# Fitting a minibinder to a Chloroflexota response regulator

A surface that mixes oily and charged groups poses a chemical problem: a binder has to cover the first without stripping water from the second and leaving them unpaired. This site, on a response regulator transcription factor from Chloroflexota, places hydrophobic side chains beside several acidic ones.

Target sequence: MGSPKARILIADPDADIGESLRLYFEANGYEVQTIEREGDITRTARSWQPHAILISDEFGDKDPFRVCQELLDDTLTGHIPVIMLLHLNERHARLTALEAGASDIVVKPFDIEELCLRVEATIRLSTLQMGM

Starting minibinder, 94 residues: MSKEELEKLLEEYKKKVEETYEELKSDDPELQEWQKKVKGAFFRILERYAKYALEDGLTLDDARDNFEKILNFFRAFLIALKKKHKEEQEAANQ

Every structure and binding effect here is a computer prediction, not a measurement.

The binder's helix 2 runs past the target's acidic D14, D16 and E58, while helix 3 lies across target L21, L23, Y24 and the loop carrying P109 and F110. Each candidate mutates the running best, initially the starting design, and is compared with it. Mutations carry forward only after a predicted gain. Mutated residues always belong to the binder, and their contact partners to the target.

Candidate 1. F42N+L81F changes F42 in helix 2, which rests against S20, and L81 in helix 3, which has no stable partner. The result is a predicted loss. N42 makes no lasting contact, and F81 only grazes L23. Uncovering S20 may be the cost, though neither mutation is tested alone.

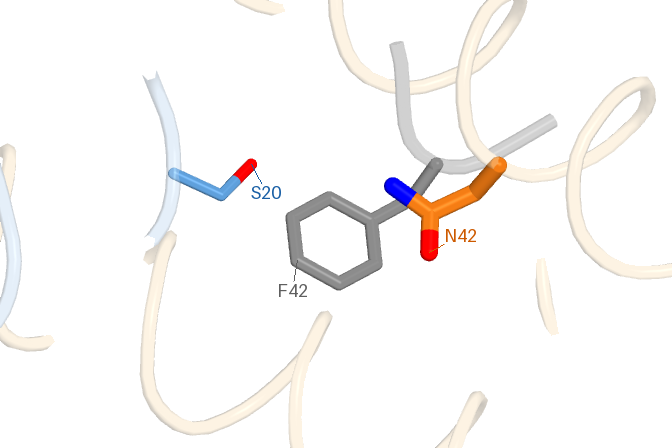
F42N beside target S20, with the old side chain in gray, the new one in orange and the target in blue. The close-ups each come from a single predicted structure, whose polar contacts are dashed; the description keeps to bonds found in a majority of the models.

Candidate 2. I45M replaces a branched helix 2 side chain lying against D16 and I17. It is predicted to be neutral. Methionine touches the same residues, so a flexible hydrophobic chain of similar volume apparently fills this space about as well.

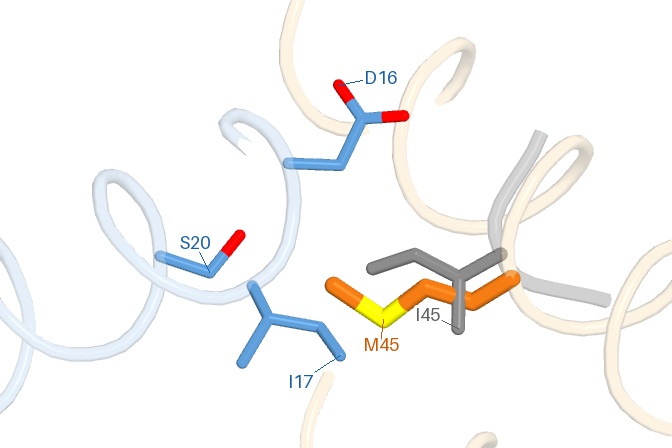
I45M with target D16, I17 and S20.

Candidate 3. R48H+K84L alters R48 in helix 2, which forms a salt bridge with D14, and K84 in helix 3, which brushes E26 and A27. The pair is predicted to be deleterious. H48 hydrogen-bonds to D14 and E58, and L84 sits against A27. Binder Y52 also reaches target H87, and binder F77 reaches target S20. These additions may fail to offset the removal of one or both positive charges near target acids.

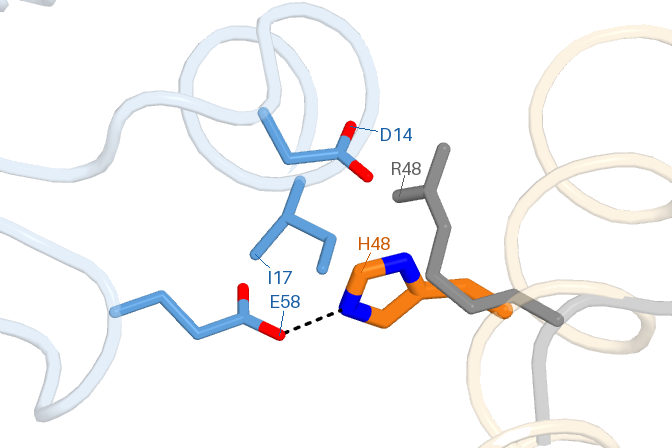
R48H with target D14, I17 and E58.

Candidate 4. K69R+I70Y enlarges neighboring helix 3 residues: K69 touches P109 and F110, and I70 touches P109. A large predicted loss follows. The binder can no longer be placed reliably, so there are no new contacts to interpret. Crowding against the target loop is plausible, but cannot be assigned to either mutation.

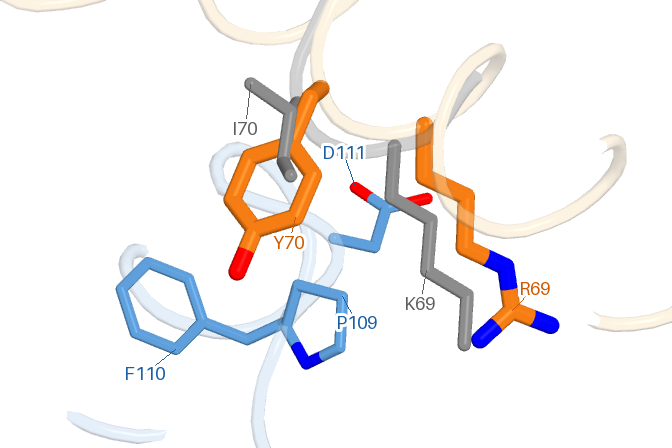
K69R+I70Y overlaid on the running best's pose, with target P109, F110 and D111.

Candidate 5. R48H alone replaces the arginine that pairs with D14. The prediction is essentially unchanged. H48 hydrogen-bonds to E58, binder Y52 gains target H87, and binder F77 trades target Y24 for S20. One polar interaction seems able to stand in for another. This points to K84L, alone or in combination, as the liability in candidate 3.

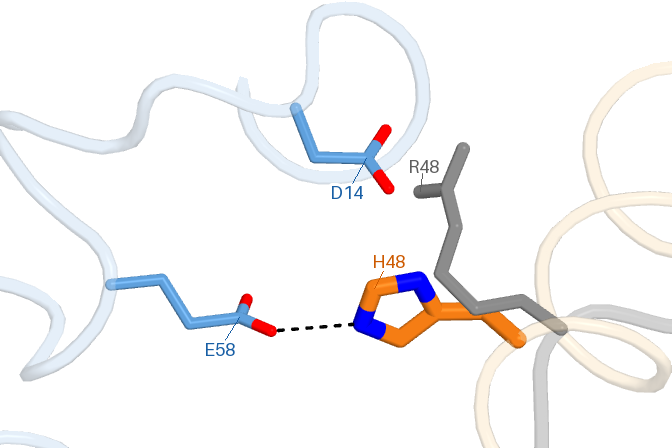
R48H with target D14 and E58.

Candidate 6. F73R puts a charge in place of the helix 3 ring nestled among S20, L21, Y24, F110 and I112. It is predicted to be strongly deleterious. The binder adopts a different pose, in which R73 forms a salt bridge with E114. Burying a charge in the original, largely hydrophobic pocket is probably too costly.

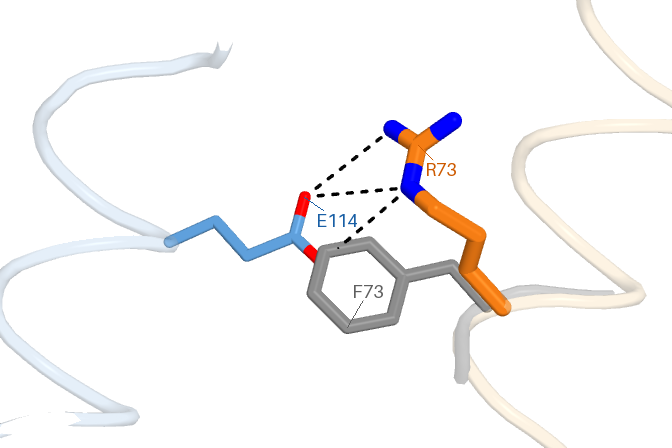
F73R with target E114, the two binders superimposed.

Candidate 7. D56V changes a helix 2 aspartate that leans on L88. The predicted effect is neutral. Valine keeps that contact, and although it is the more natural partner for leucine, a small hydrophobic group seems to add little here.

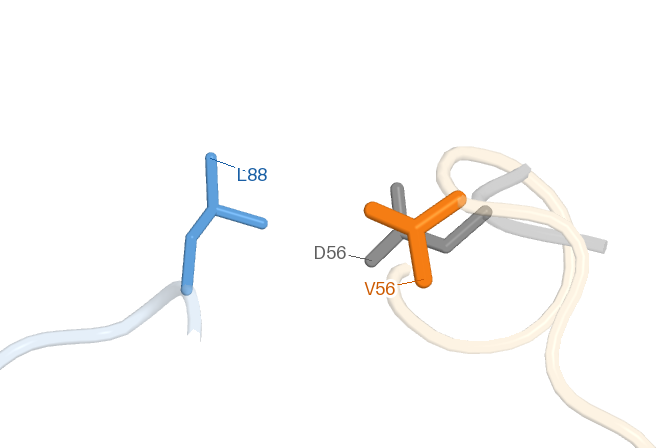
D56V beside target L88.

Candidate 8. D56E lengthens the same acid next to L88. No appreciable change is predicted. E56 still meets L88 but approaches the negatively charged E90. Elsewhere, binder K84 forms a salt bridge with target E26, and binder F77 contacts target S20. The repulsion and the added contacts may cancel, or each may matter little.

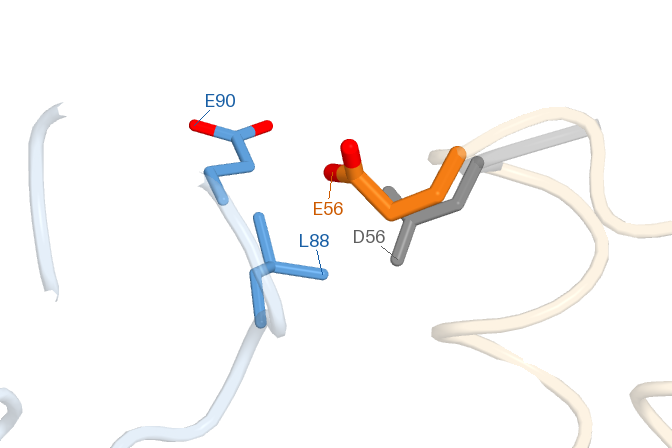
D56E with target L88 and E90.

Candidate 9. K69M removes the charge from the lysine lying along P109 and F110. This brings a predicted loss. M69 retains both partners and adds D111, while binder F77 picks up target S20, so lost packing is no explanation. Perhaps a positive group suits the neighborhood of the acidic D111 better than methionine does.

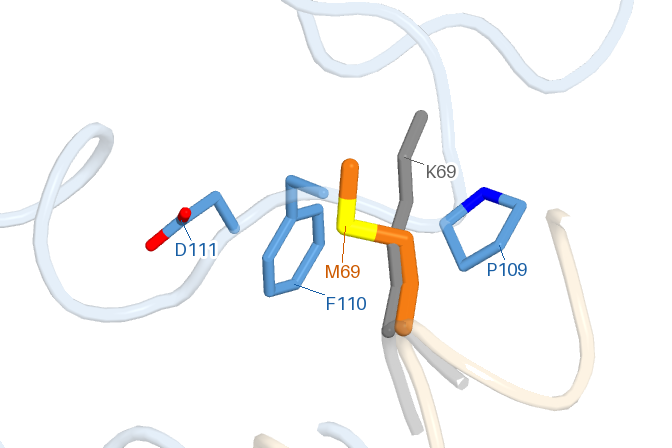
K69M with target P109, F110 and D111.

Candidate 10. F73V shrinks the side chain surrounded by S20, L21, Y24, F110 and I112. The predicted loss is large, and no dependable binding pose emerges. Valine is hydrophobic but probably too short to span the pocket. Together with F73R, this suggests that the position needs both bulk and nonpolar character.

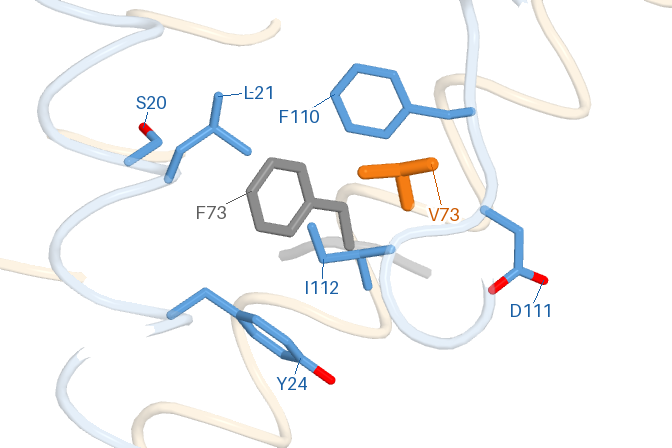
F73V among target S20, L21, Y24, F110, D111 and I112.

Candidate 11. R48K+D56Y changes both the arginine paired with D14 and the aspartate against L88. The combination gives a predicted gain and becomes the running best. K48 forms salt bridges with D14 and E58 and touches I17, although it nears the positive K108. Y56 lies against H87 and L88 and hydrogen-bonds to H87, which binder Y52 now also contacts. Better charge pairing and fuller coverage of that loop could each contribute, but neither mutation is isolated.

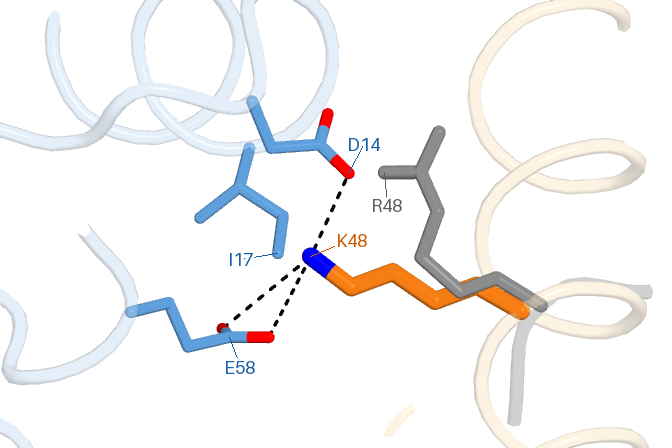
R48K with target D14, I17 and E58.

Candidate 12. K48M+Y52F removes the charge that pairs with D14 and E58, along with the hydroxyl of Y52, a helix 2 residue that hydrogen-bonds to E58 and touches H87. The pair is predicted to be highly deleterious, leaving the binder's placement uncertain. Both polar partners of E58 disappear at once, and covering an acid without compensation is likely to be expensive.

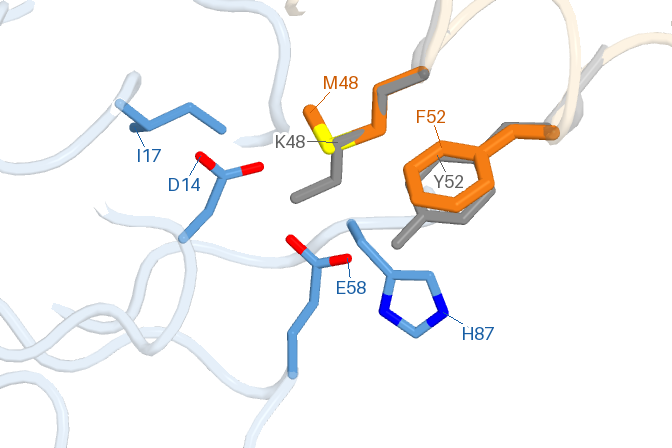
K48M+Y52F overlaid on the running best's pose, with target D14, I17, E58 and H87.

Candidate 13. W34L replaces a helix 2 tryptophan that has no persistent target contact. It is predicted to be beneficial and joins R48K+D56Y in the running best. L34 makes only glancing contact with L23, which hardly explains the result. Leucine may favor the binder's helix or fit more easily at the interface edge.

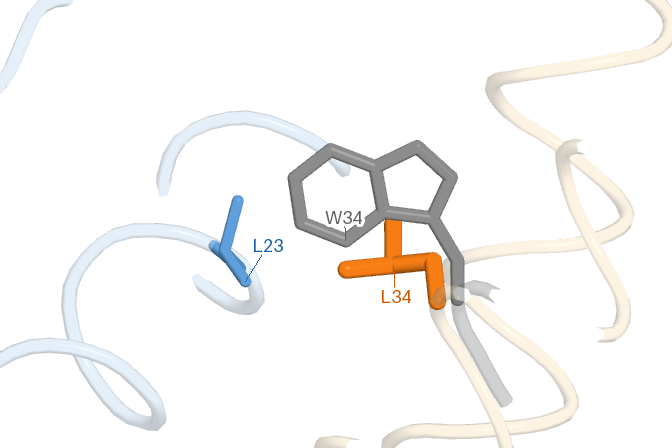
W34L beside target L23.

Candidate 14. I45F introduces an aromatic ring where isoleucine meets D16 and I17. The outcome is a large predicted loss. F45 keeps these partners, but the binder shifts: its F42 leaves target S20, its R44 loses packing against target D16, and its K48 moves away from target K108. Since methionine is tolerated, the bigger, stiffer ring probably wedges the surfaces apart.

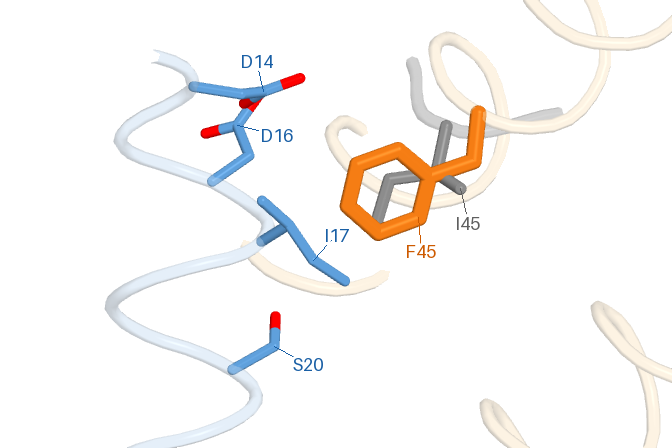
I45F with target D14, D16, I17 and S20.

Candidate 15. Y52I removes the tyrosine that hydrogen-bonds to E58 and lies against E58 and H87. The mutation is predicted to be neutral. I52 merely skims L88, and binder Y56 loses its contacts with target H87. These interactions appear dispensable while K48 remains, hinting that candidate 12 suffers from K48M or from losing both polar groups together.

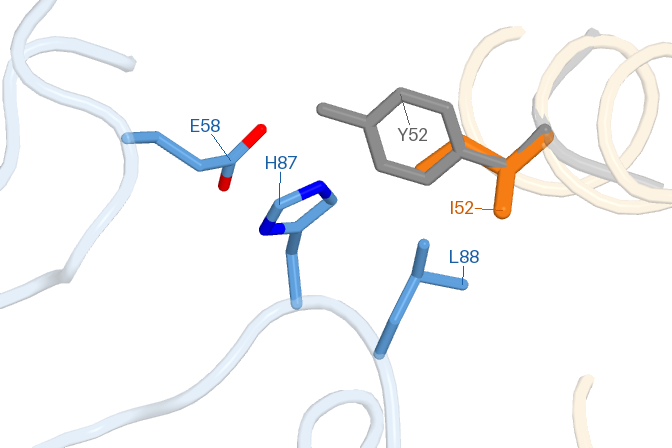
Y52I with target E58, H87 and L88.

Candidate 16. F77L trims a helix 3 residue that now covers S20, L23 and Y24. A predicted gain results, and the mutation enters the running best. L77 has the same partners, so the contacts alone give no reason. The smaller side chain may settle more comfortably against the target helix.

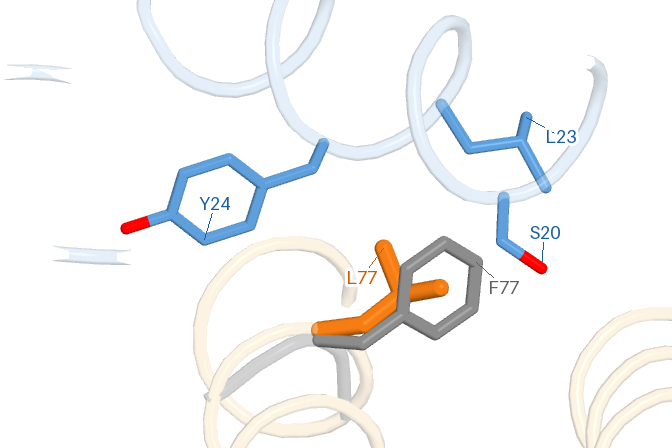
F77L with target S20, L23 and Y24.

Candidate 17. Y56L replaces the tyrosine that hydrogen-bonds to H87 and covers H87 and L88. Predicted binding stays about level, so Y56 is retained. L56 contacts only L88, again suggesting that the bond to H87 is optional. This indirectly favors R48K as the larger contributor in candidate 11, without establishing it.

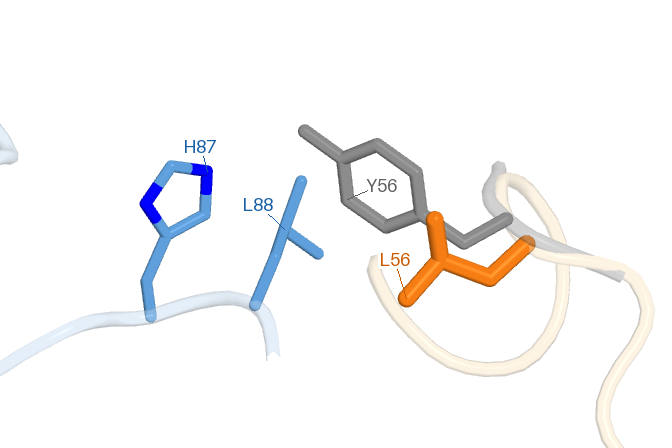
Y56L with target H87 and L88.

The best design overall carries W34L+R48K+D56Y+F77L. It shows a large predicted gain over the start, and its interface is modelled with confidence.

Final sequence: MSKEELEKLLEEYKKKVEETYEELKSDDPELQELQKKVKGAFFRILEKYAKYALEYGLTLDDARDNFEKILNFFRALLIALKKKHKEEQEAANQ

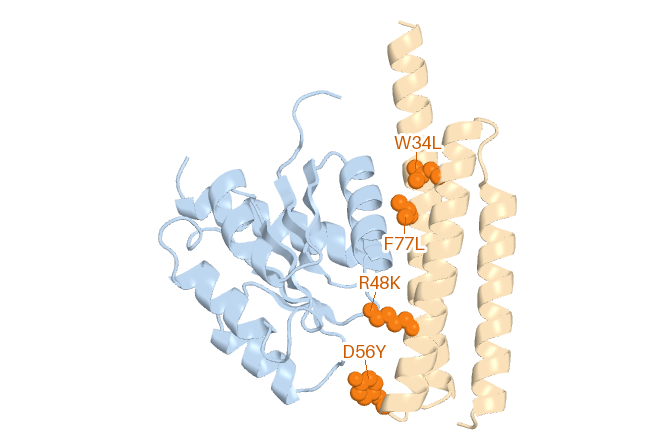
The whole final complex, with the target in pale blue, the binder in pale orange and the side chains of W34L+R48K+D56Y+F77L as orange spheres.

On the hydrophobic side of this site, the predictions favor carefully sized nonpolar side chains. Binder F73 appears to anchor the interface in the pocket lined by target L21, Y24, F110 and I112. Leucine is preferred to the original aromatic residues at binder positions 34 and 77, while position 45 accepts isoleucine or methionine against target D16 and I17. Binder F42 and I70 seem worth keeping, though the evidence comes only from paired mutations.

On the polar side, the predictions favor partners for the target's acids. Binder position 48 appears to need a positive or hydrogen-bonding group, and in the best design its lysine spans target D14 and E58 while binder R44 pairs with target D16. Lysine is also favored at binder position 69, beside the target's P109 loop, and probably at 84. Binder position 56 is permissive, and 52 tolerates isoleucine when K48 is present. The changes to avoid, according to the predictions, are a charged or small residue at binder position 73, a bulky ring at 45, enlarging 69 and 70 together, and stripping the polar groups from both 48 and 52.